# Side-chain replacements in a nanobody designed against a glutamine amidotransferase domain protein

## The starting design

The target was a glutamine amidotransferase type-2 domain-containing protein from Synechococcus elongatus, and the binder was a nanobody of 114 residues. Every structure and binding outcome described here came from prediction, and none from measurement. Residues are numbered sequentially along each chain, without an antibody numbering scheme.

Target sequence: MCELLGMSANTPTDLCFSFRGFSARGGRTGEHRDGWGCAFYLGDRLLRVRDPEPAAESPLADVFRKIPIRSKLALSHIRKATQGTIDRRNCHPFSQRLGDREWVFAHNGHIDFDLLRDRCPLGRYQPQGETDSEHLFCWILDRLTHLTEPQPEQVLPILRDLSDRFPSPSIVNFLLGDGRYLYAHCSTALAWVTRRYPFTRASLIDEDHAIDFSGCTSPSDVVSIIATRPLTQDEVWTVLKPGDLLVLAEGEVVAPSATHPIAIAS

Starting nanobody: QVQLQESGGGLVQAGGSLRLSCAASGSDFSDAFMGWYRQAPGKQREFVAISALRLRGYAGSVKGRFTISRDNAKNTVYLQMNSLEPEDTAVYYCNVFINLKYYWGQGTQVTVSA

The two are predicted to dock like this:
Amino acid sequence: MCELLGMSANTPTDLCFSFRGFSARGGRTGEHRDGWGCAFYLGDRLLRVRDPEPAAESPLADVFRKIPIRSKLALSHIRKATQGTIDRRNCHPFSQRLGDREWVFAHNGHIDFDLLRDRCPLGRYQPQGETDSEHLFCWILDRLTHLTEPQPEQVLPILRDLSDRFPSPSIVNFLLGDGRYLYAHCSTALAWVTRRYPFTRASLIDEDHAIDFSGCTSPSDVVSIIATRPLTQDEVWTVLKPGDLLVLAEGEVVAPSATHPIAIAS
Amino acid sequence: QVQLQESGGGLVQAGGSLRLSCAASGSDFSDAFMGWYRQAPGKQREFVAISALRLRGYAGSVKGRFTISRDNAKNTVYLQMNSLEPEDTAVYYCNVFINLKYYWGQGTQVTVSA
Repeated sequence: MCELLGMSANTPTDLCFSFRGFSARGGRTGEHRDGWGCAFYLGDRLLRVRDPEPAAESPLADVFRKIPIRSKLALSHIRKATQGTIDRRNCHPFSQRLGDREWVFAHNGHIDFDLLRDRCPLGRYQPQGETDSEHLFCWILDRLTHLTEPQPEQVLPILRDLSDRFPSPSIVNFLLGDGRYLYAHCSTALAWVTRRYPFTRASLIDEDHAIDFSGCTSPSDVVSIIATRPLTQDEVWTVLKPGDLLVLAEGEVVAPSATHPIAIAS
Repeated sequence: QVQLQESGGGLVQAGGSLRLSCAASGSDFSDAFMGWYRQAPGKQREFVAISALRLRGYAGSVKGRFTISRDNAKNTVYLQMNSLEPEDTAVYYCNVFINLKYYWGQGTQVTVSA
């Protein structure tokens, strides 16, 4: 199983602290030694990297731990090989253009290909590789291709159907971004935290490293971090349940049921 | 086949300047990460500067003194090194990441005398 990291912010914000903890799982504190990738929106342009080296030992990952790349929406993915077989499903994140925006997708899981082909026939968007993840991404974009600027109200129904469309044993944790909105779907593991005034200190789980966010933020800054597993020991993370679906924008969790009381069954 | 040709190293006195060049060939480099690392004797190779799209990033020890630039028509990345200090003495390696693979130059010696 892989790991996911995502960020939404209301102002261009670097990901250095969170990426430092996350990338350590790519071969130092975790078993995810089979490559990593990142995507950062720099205005209307997408900076994307996919690197087959372990994230903990990668020359580029070292850059991303240290150099402030300021973005309002970013995501990352790290891989774990489970077998000696080459797994084409692992070159994340994927990107494709829809309308005036580059869309980006990273998936942690697996979907039976026969089921995927039967239930998600492709049209305009075609994968460049053969992974289940890229196929799902293309299908999502096909459902949106008639829209110039898809809004959450149009995207969420498509994503909400995925739990029923791909039940266990399929695993469909993903992050999907369009540069404004970050969509997150949980099937087995995702958690999130929002950082806002008053800002405090945070300590990484994966390294002996801490930051005092009050020294590097303004009172109006809002940043949400979403990850497969919590990255810090002293922040209160919200753990998602199977089937949970979030939209993040401008640093906030803005839709849908992510903010509902836990006692509501669906 | 990706090939890298480095130039511009040498001996300079403290406070002086040098400009390193790295010309790349054998692929389309428009989406490549291109940059510089260095290694002093007995030390680990360390990041110096990187360029990708409009991103220009620097290690803390060189920020404000070094400038990375890129000529996409020539597939060439440059490192302008100003206000050099003896601690900048190292072999400087051009690095290109493209098509899921790292390529490294042979390195060029920069020596800064007190």

The nanobody lay across a target helix and the neighbouring strands. Its framework residues Y37 and W104 rested on the helix at P59, with Y37 hydrogen-bonded to the backbone, while framework F47 covered the target's V63 and I67. F33 in CDR1 met the target's L47, V49, L60 and F64. CDR2 reached a hydrophobic surface including L42, L47, V63 and I69. From CDR3, F97, L100 and Y102 gathered around the target's strand end and loop, from V49 to E53.

Each variant was built on the best design up to that point, called the current lead, and compared with it.

## L to Y at position 100

Replacing L with Y at position 100 in CDR3 was predicted to improve binding. The leucine had packed against the target's R50 and P52. The tyrosine packed against R50 and R88 and hydrogen-bonded to R50. A flat ring with a polar tip plausibly suits an arginine-lined surface better than a short aliphatic chain does. This variant became the current lead.

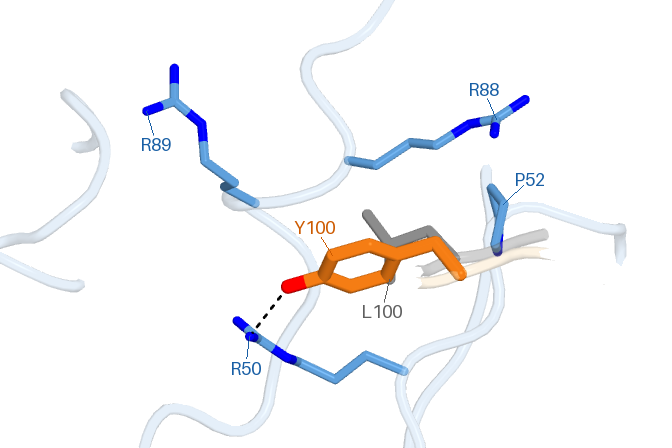
L to Y at position 100 beside the target's R50, P52, R88 and R89, with the old side chain in gray, the new one in orange and target residues in blue. Only one of the repeated predictions is pictured each time, with dashes for its possible hydrogen bonds; some don't hold up in repeat predictions, and the text doesn't count them.

## F to W at position 97

With F changed to W at position 97 in CDR3, predicted affinity decreased sharply. The phenylalanine had touched the target's D51 and L60, whereas the tryptophan kept L60 but exchanged D51 for V49 and R50. The larger ring may have fitted poorly between strand and helix. F97 was retained.

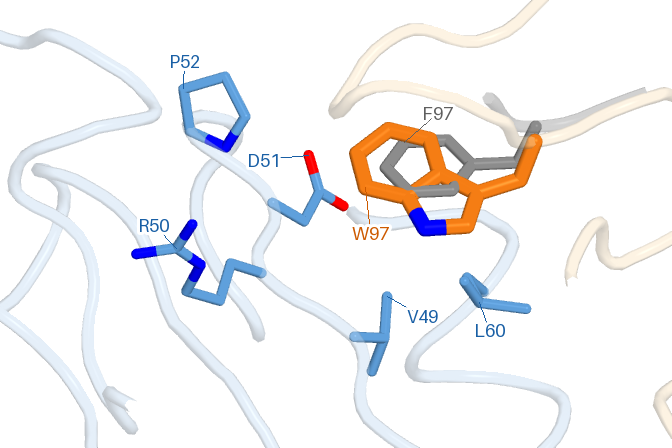
F to W at position 97, with the target's V49, R50, D51, P52 and L60.

## Y to W at position 102

The replacement of Y by W at position 102 in CDR3 was predicted to weaken binding greatly. The tyrosine had hydrogen-bonded to the target's D51, S58 and L60 backbone, and packed against D51, E53, P59 and L60. The variant could not be placed reliably on the target, so its contacts are unknown. Tryptophan is bulkier and lacks the hydroxyl, and either difference could have mattered. The current lead stood.

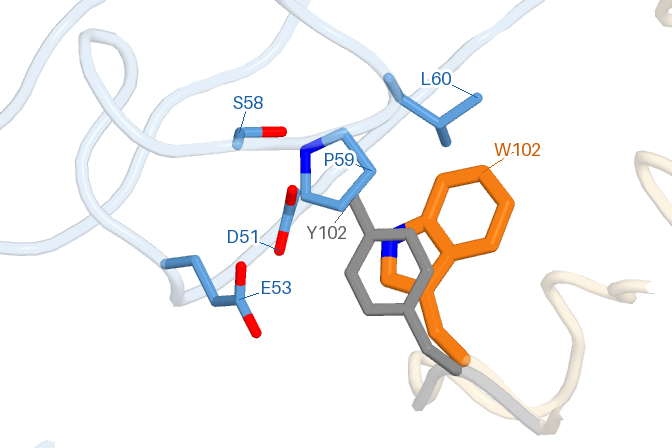
Y to W at position 102, overlaid on the earlier design's pose, with the target's D51, E53, S58, P59 and L60.

## Y to S at position 102

Changing Y to S at position 102 also came out far behind in the prediction, again without a dependable binding orientation. Serine has a hydroxyl, but it is probably too short to reach the target's D51 or cover P59 as the ring had done. It was not adopted.

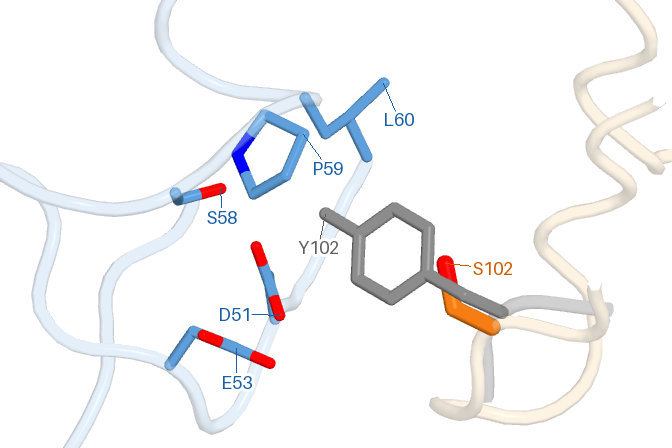
Y to S at position 102, near the target's D51, E53, S58, P59 and L60.

## G to W at position 57

Predicted binding was reduced by G to W at position 57 in CDR2. The glycine had only grazed the target's I67, while the tryptophan packed against L47, I67 and I69. However, the binder's I50, L53 and L55 lost their respective contacts with V63, L47 and I69. The new ring seems to have displaced its neighbours, and glycine was kept.

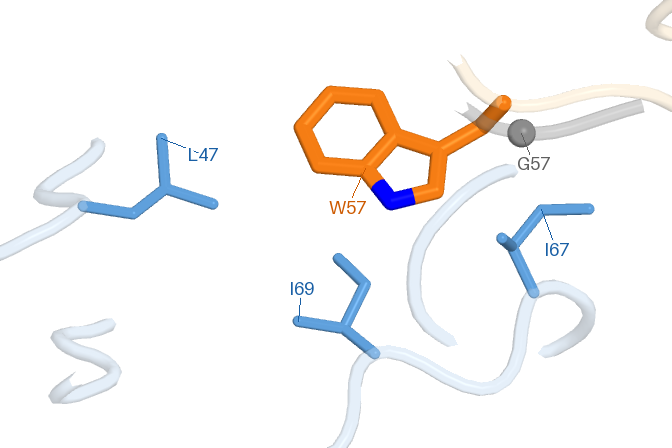
G to W at position 57, with the target's L47, I67 and I69.

## R to I at position 54 and Y to H at position 102

A variant combining R to I at position 54 in CDR2 with Y to H at position 102 was predicted to strengthen binding. The arginine had packed on the target's L42 and bonded to its backbone. The isoleucine instead lay against R45 and L47, a surface where a nonpolar group avoids putting like charges together. The histidine kept the hydrogen bond to D51 and the packing on D51 and P59, but none of the tyrosine's other contacts.

Elsewhere, the binder's F47, F97 and Y100 gained contacts with D62, P52 and D51, respectively. Its F33 left F64, its L53 left L47, and Y100 lost the hydrogen bond to R50. Neither replacement was tested alone, so the credit could not be divided. Both passed into the current lead.

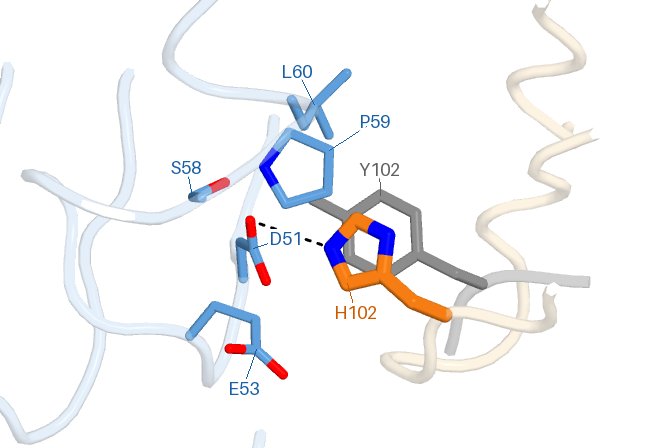
Y to H at position 102, with the target's D51, E53, S58, P59 and L60.

## Y to L at position 100 and H to N at position 102

Together, Y to L at position 100 and H to N at position 102 were predicted to impair binding severely. Y100 had by now spread across the target's R50 to P52, I86 to R88, and C91, and the leucine kept only R50, P52 and R88. The asparagine lost D51 and P59 and merely brushed E53. The binder's F33 and L53 regained their former contacts, while its F47 and F97 gave up their new ones. Losing either CDR3 ring could have contributed, and both replacements were discarded.

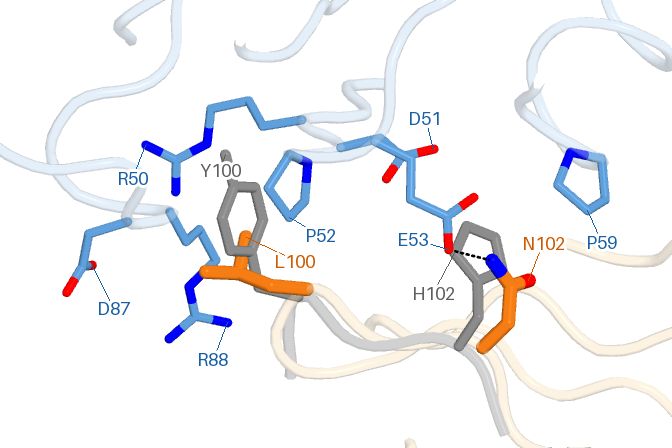
Y to L at position 100 and H to N at position 102, with target residues including R50, D51, P52, P59 and R88.

## Y to I at position 58

Predicted affinity increased when Y was replaced by I at position 58 in CDR2. Both side chains made only marginal contact with the target's I67, so the contacts did not explain the gain. The variant became the current lead.

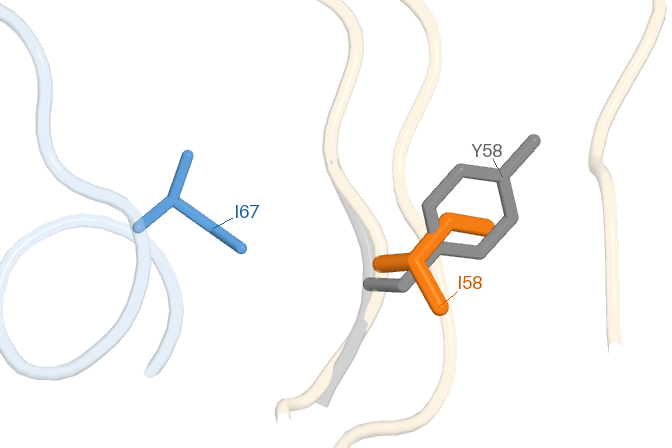
Y to I at position 58, beside the target's I67.

## L to V at position 55

L to V at position 55 in CDR2 left predicted binding essentially unchanged. The valine kept the leucine's contact with the target's I69 and added L47, while the binder's Y100 lost touch with C91. This hydrophobic patch appeared to accept a shorter side chain, but L55 stayed in the current lead.

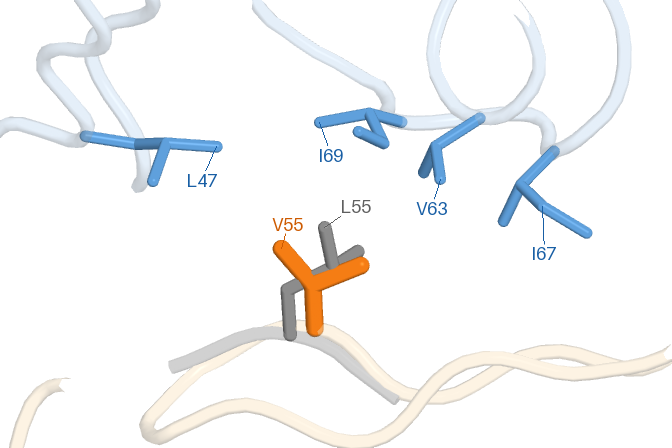
L to V at position 55, with the target's L47, V63, I67 and I69.

## G to A at position 57 and Y to L at position 100

Pairing G to A at position 57 with Y to L at position 100 was predicted to weaken binding. The alanine packed on the target's I67, which glycine had scarcely reached. The leucine held R50 and R88 but lost D51, P52, D87 and C91, and the binder's F47 came away from D62. The reduced coverage at position 100 was a plausible cause, although the alanine's own effect was not isolated. Neither was kept.

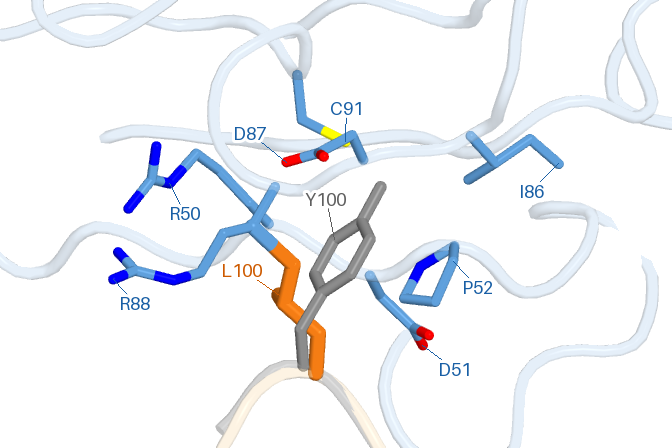
Y to L at position 100, against the target's R50 to P52, I86 to R88, and C91.

## G to L at position 57

On its own, G to L at position 57 produced a large decrease in predicted affinity. The leucine packed on the target's I67 and I69, and the binder's L55 gained L42. Yet the binder's F47, I50 and I54 lost D62, V63 and L47, respectively. As with tryptophan, local packing apparently came at the expense of the surrounding fit. Size alone could not explain this, since tryptophan had cost less, albeit in an earlier lead. G57 remained.

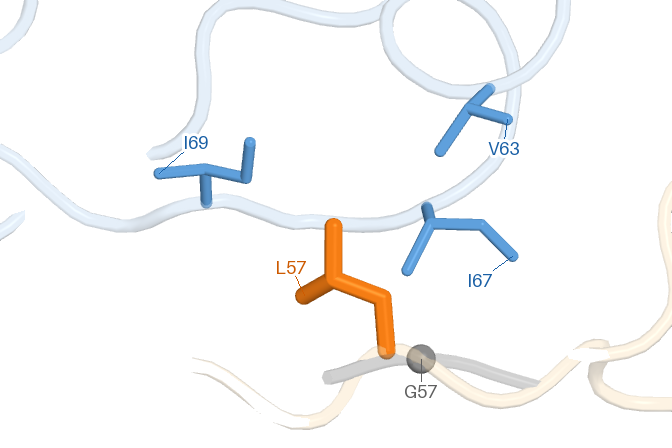
G to L at position 57, with the target's V63, I67 and I69.

## N to H at position 99 and Y to F at position 100

Predicted binding was about the same after N to H at position 99 and Y to F at position 100, both in CDR3. The asparagine had lightly touched the target's R88, and the histidine made no consistent contact. The phenylalanine reproduced all the tyrosine's packing and added I86, suggesting that the ring mattered more than its hydroxyl. The current lead was retained.

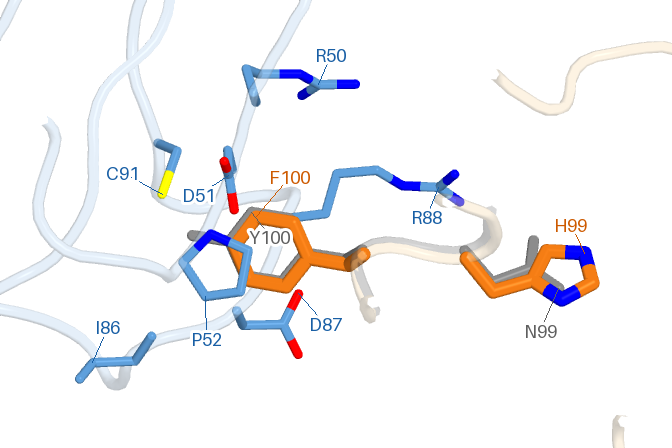
Y to F at position 100 and N to H at position 99, with target residues including R50, P52, I86 and R88.

## I to K at position 50 and Y to L at position 100

The variant with I to K at position 50 in CDR2 and Y to L at position 100 fell far behind in the prediction. It gave no trustworthy complex to inspect. The binder's I50 had packed on V63 of the target helix, where a charged lysine would be a poor chemical match. The ring at position 100 was removed too, so the cause remained uncertain. Both replacements were dropped.

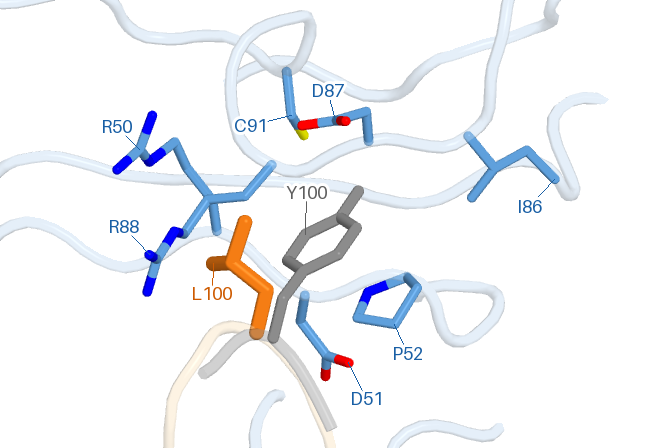
Y to L at position 100, overlaid on the earlier design's pose, with target residues including R50, D51, P52 and R88.

## I to Y at position 58 and Y to L at position 100

Restoring two starting residues, by I to Y at position 58 and Y to L at position 100, reduced predicted binding greatly. Position 58 still only skimmed the target's I67. The leucine touched P52, D87 and R88 but lost R50, D51 and C91. The result agreed with the earlier gain from each opposite replacement, and the current lead was kept.

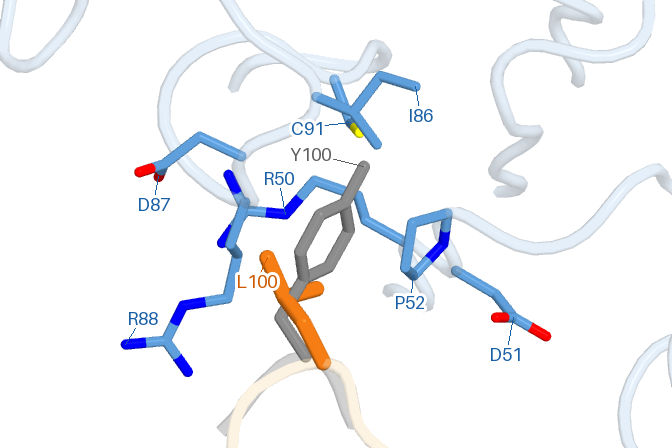
Y to L at position 100, facing the target's R50 to P52, I86 to R88, and C91.

## Y to W at position 100

Y to W at position 100 made no appreciable difference to predicted affinity. The tryptophan packed on the same target residues as the tyrosine: R50, D51, P52, D87, R88 and C91. This site evidently had room for a larger ring but did not reward it, so Y100 stayed.

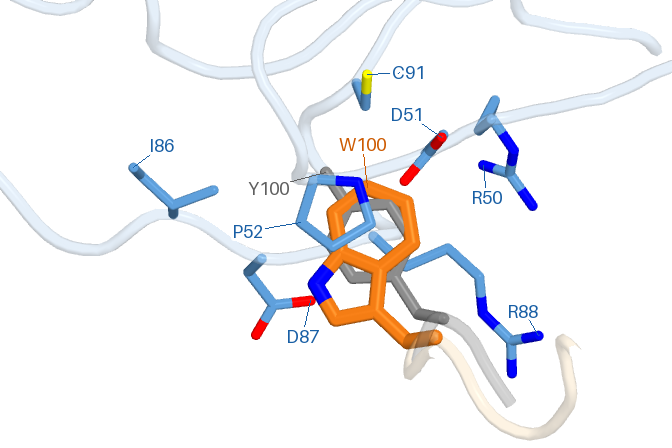
Y to W at position 100, with target residues including R50, D51, P52, D87, R88 and C91.

## N to Q at position 99

With N replaced by Q at position 99, predicted binding held level. The longer amide, like the shorter one, made only glancing contact with the target's R88, consistent with a position at the edge of the interface. N99 was retained.

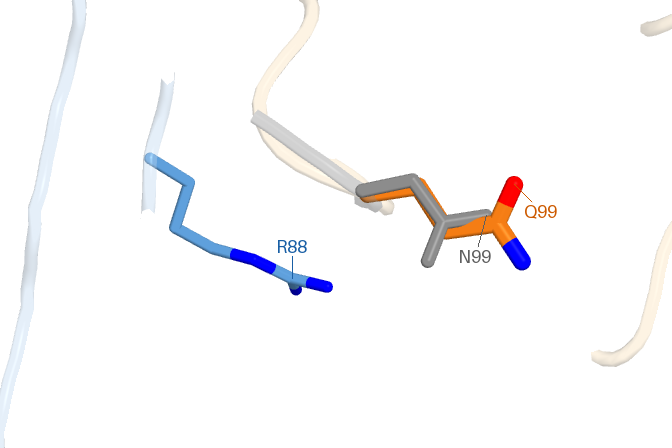
N to Q at position 99, beside the target's R88.

## L to M at position 55

The replacement of L by M at position 55 was likewise neutral in the prediction. Both residues packed on the target's I69, which seemed to accept several aliphatic partners equally well. The current lead did not change.

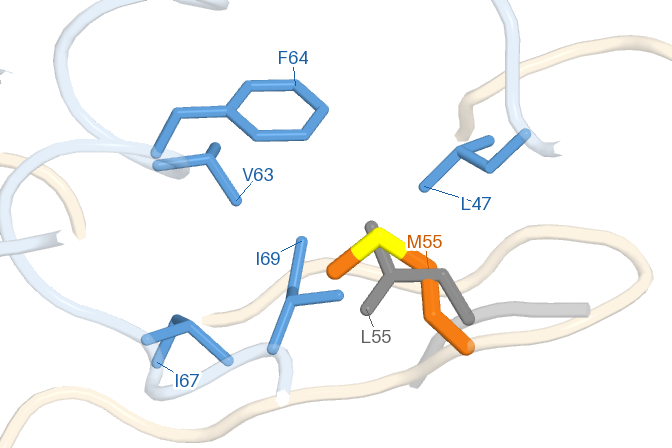
L to M at position 55, with the target's L47, V63, F64, I67 and I69.

## The final design

The best design overall carried four replacements: R to I at position 54, Y to I at position 58, L to Y at position 100 and Y to H at position 102. Its predicted binding was greatly improved over the start, and its interface was modelled with confidence.

Final nanobody: QVQLQESGGGLVQAGGSLRLSCAASGSDFSDAFMGWYRQAPGKQREFVAISALILRGIAGSVKGRFTISRDNAKNTVYLQMNSLEPEDTAVYYCNVFINYKHYWGQGTQVTVSA

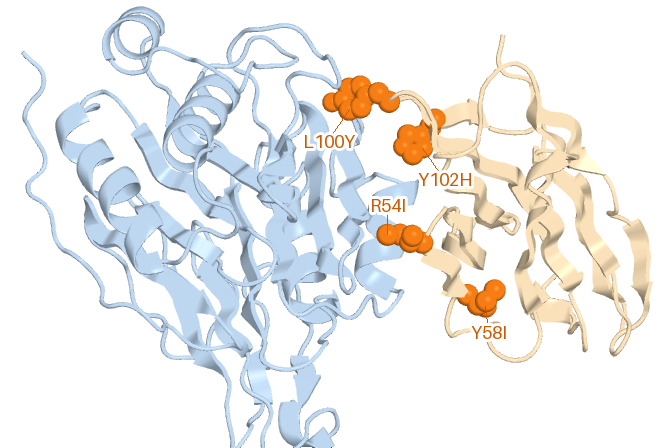
The whole final complex, with the target in pale blue, the binder in pale orange and the side chains that differ from the start as orange spheres.

## What the predictions favor at this target

The predictions favored three ring-bearing residues in CDR3. Position 100 called for an aromatic side chain spanning the target's R50 to P52 and the loop around R88. Tyrosine, phenylalanine and tryptophan all served, whereas every variant that restored leucine fell behind. Position 102 suited a moderately sized ring able to hydrogen-bond to D51 and pack on P59, as histidine and tyrosine did, and variants with tryptophan, serine or asparagine fared much worse. At position 97, phenylalanine was strongly preferred to tryptophan beside the target's L60.

The rest of the modelled interface was largely hydrophobic. The binder's F33, Y37, F47 and W104, none of them varied, covered the helix and nearby residues. Its I50 met V63, and its I54 lay on L42, R45 and L47, although neither position was tested alone. Leucine, valine or methionine at position 55 could cover the target's I69, and position 99 tolerated the polar residues tried. Isoleucine was favored over tyrosine at position 58 for reasons the contacts left open.

The predictions argued against bulky side chains at position 57, where glycine was never bettered, and more tentatively against a charge at position 50. Added contacts were no advantage when neighbouring residues lost theirs.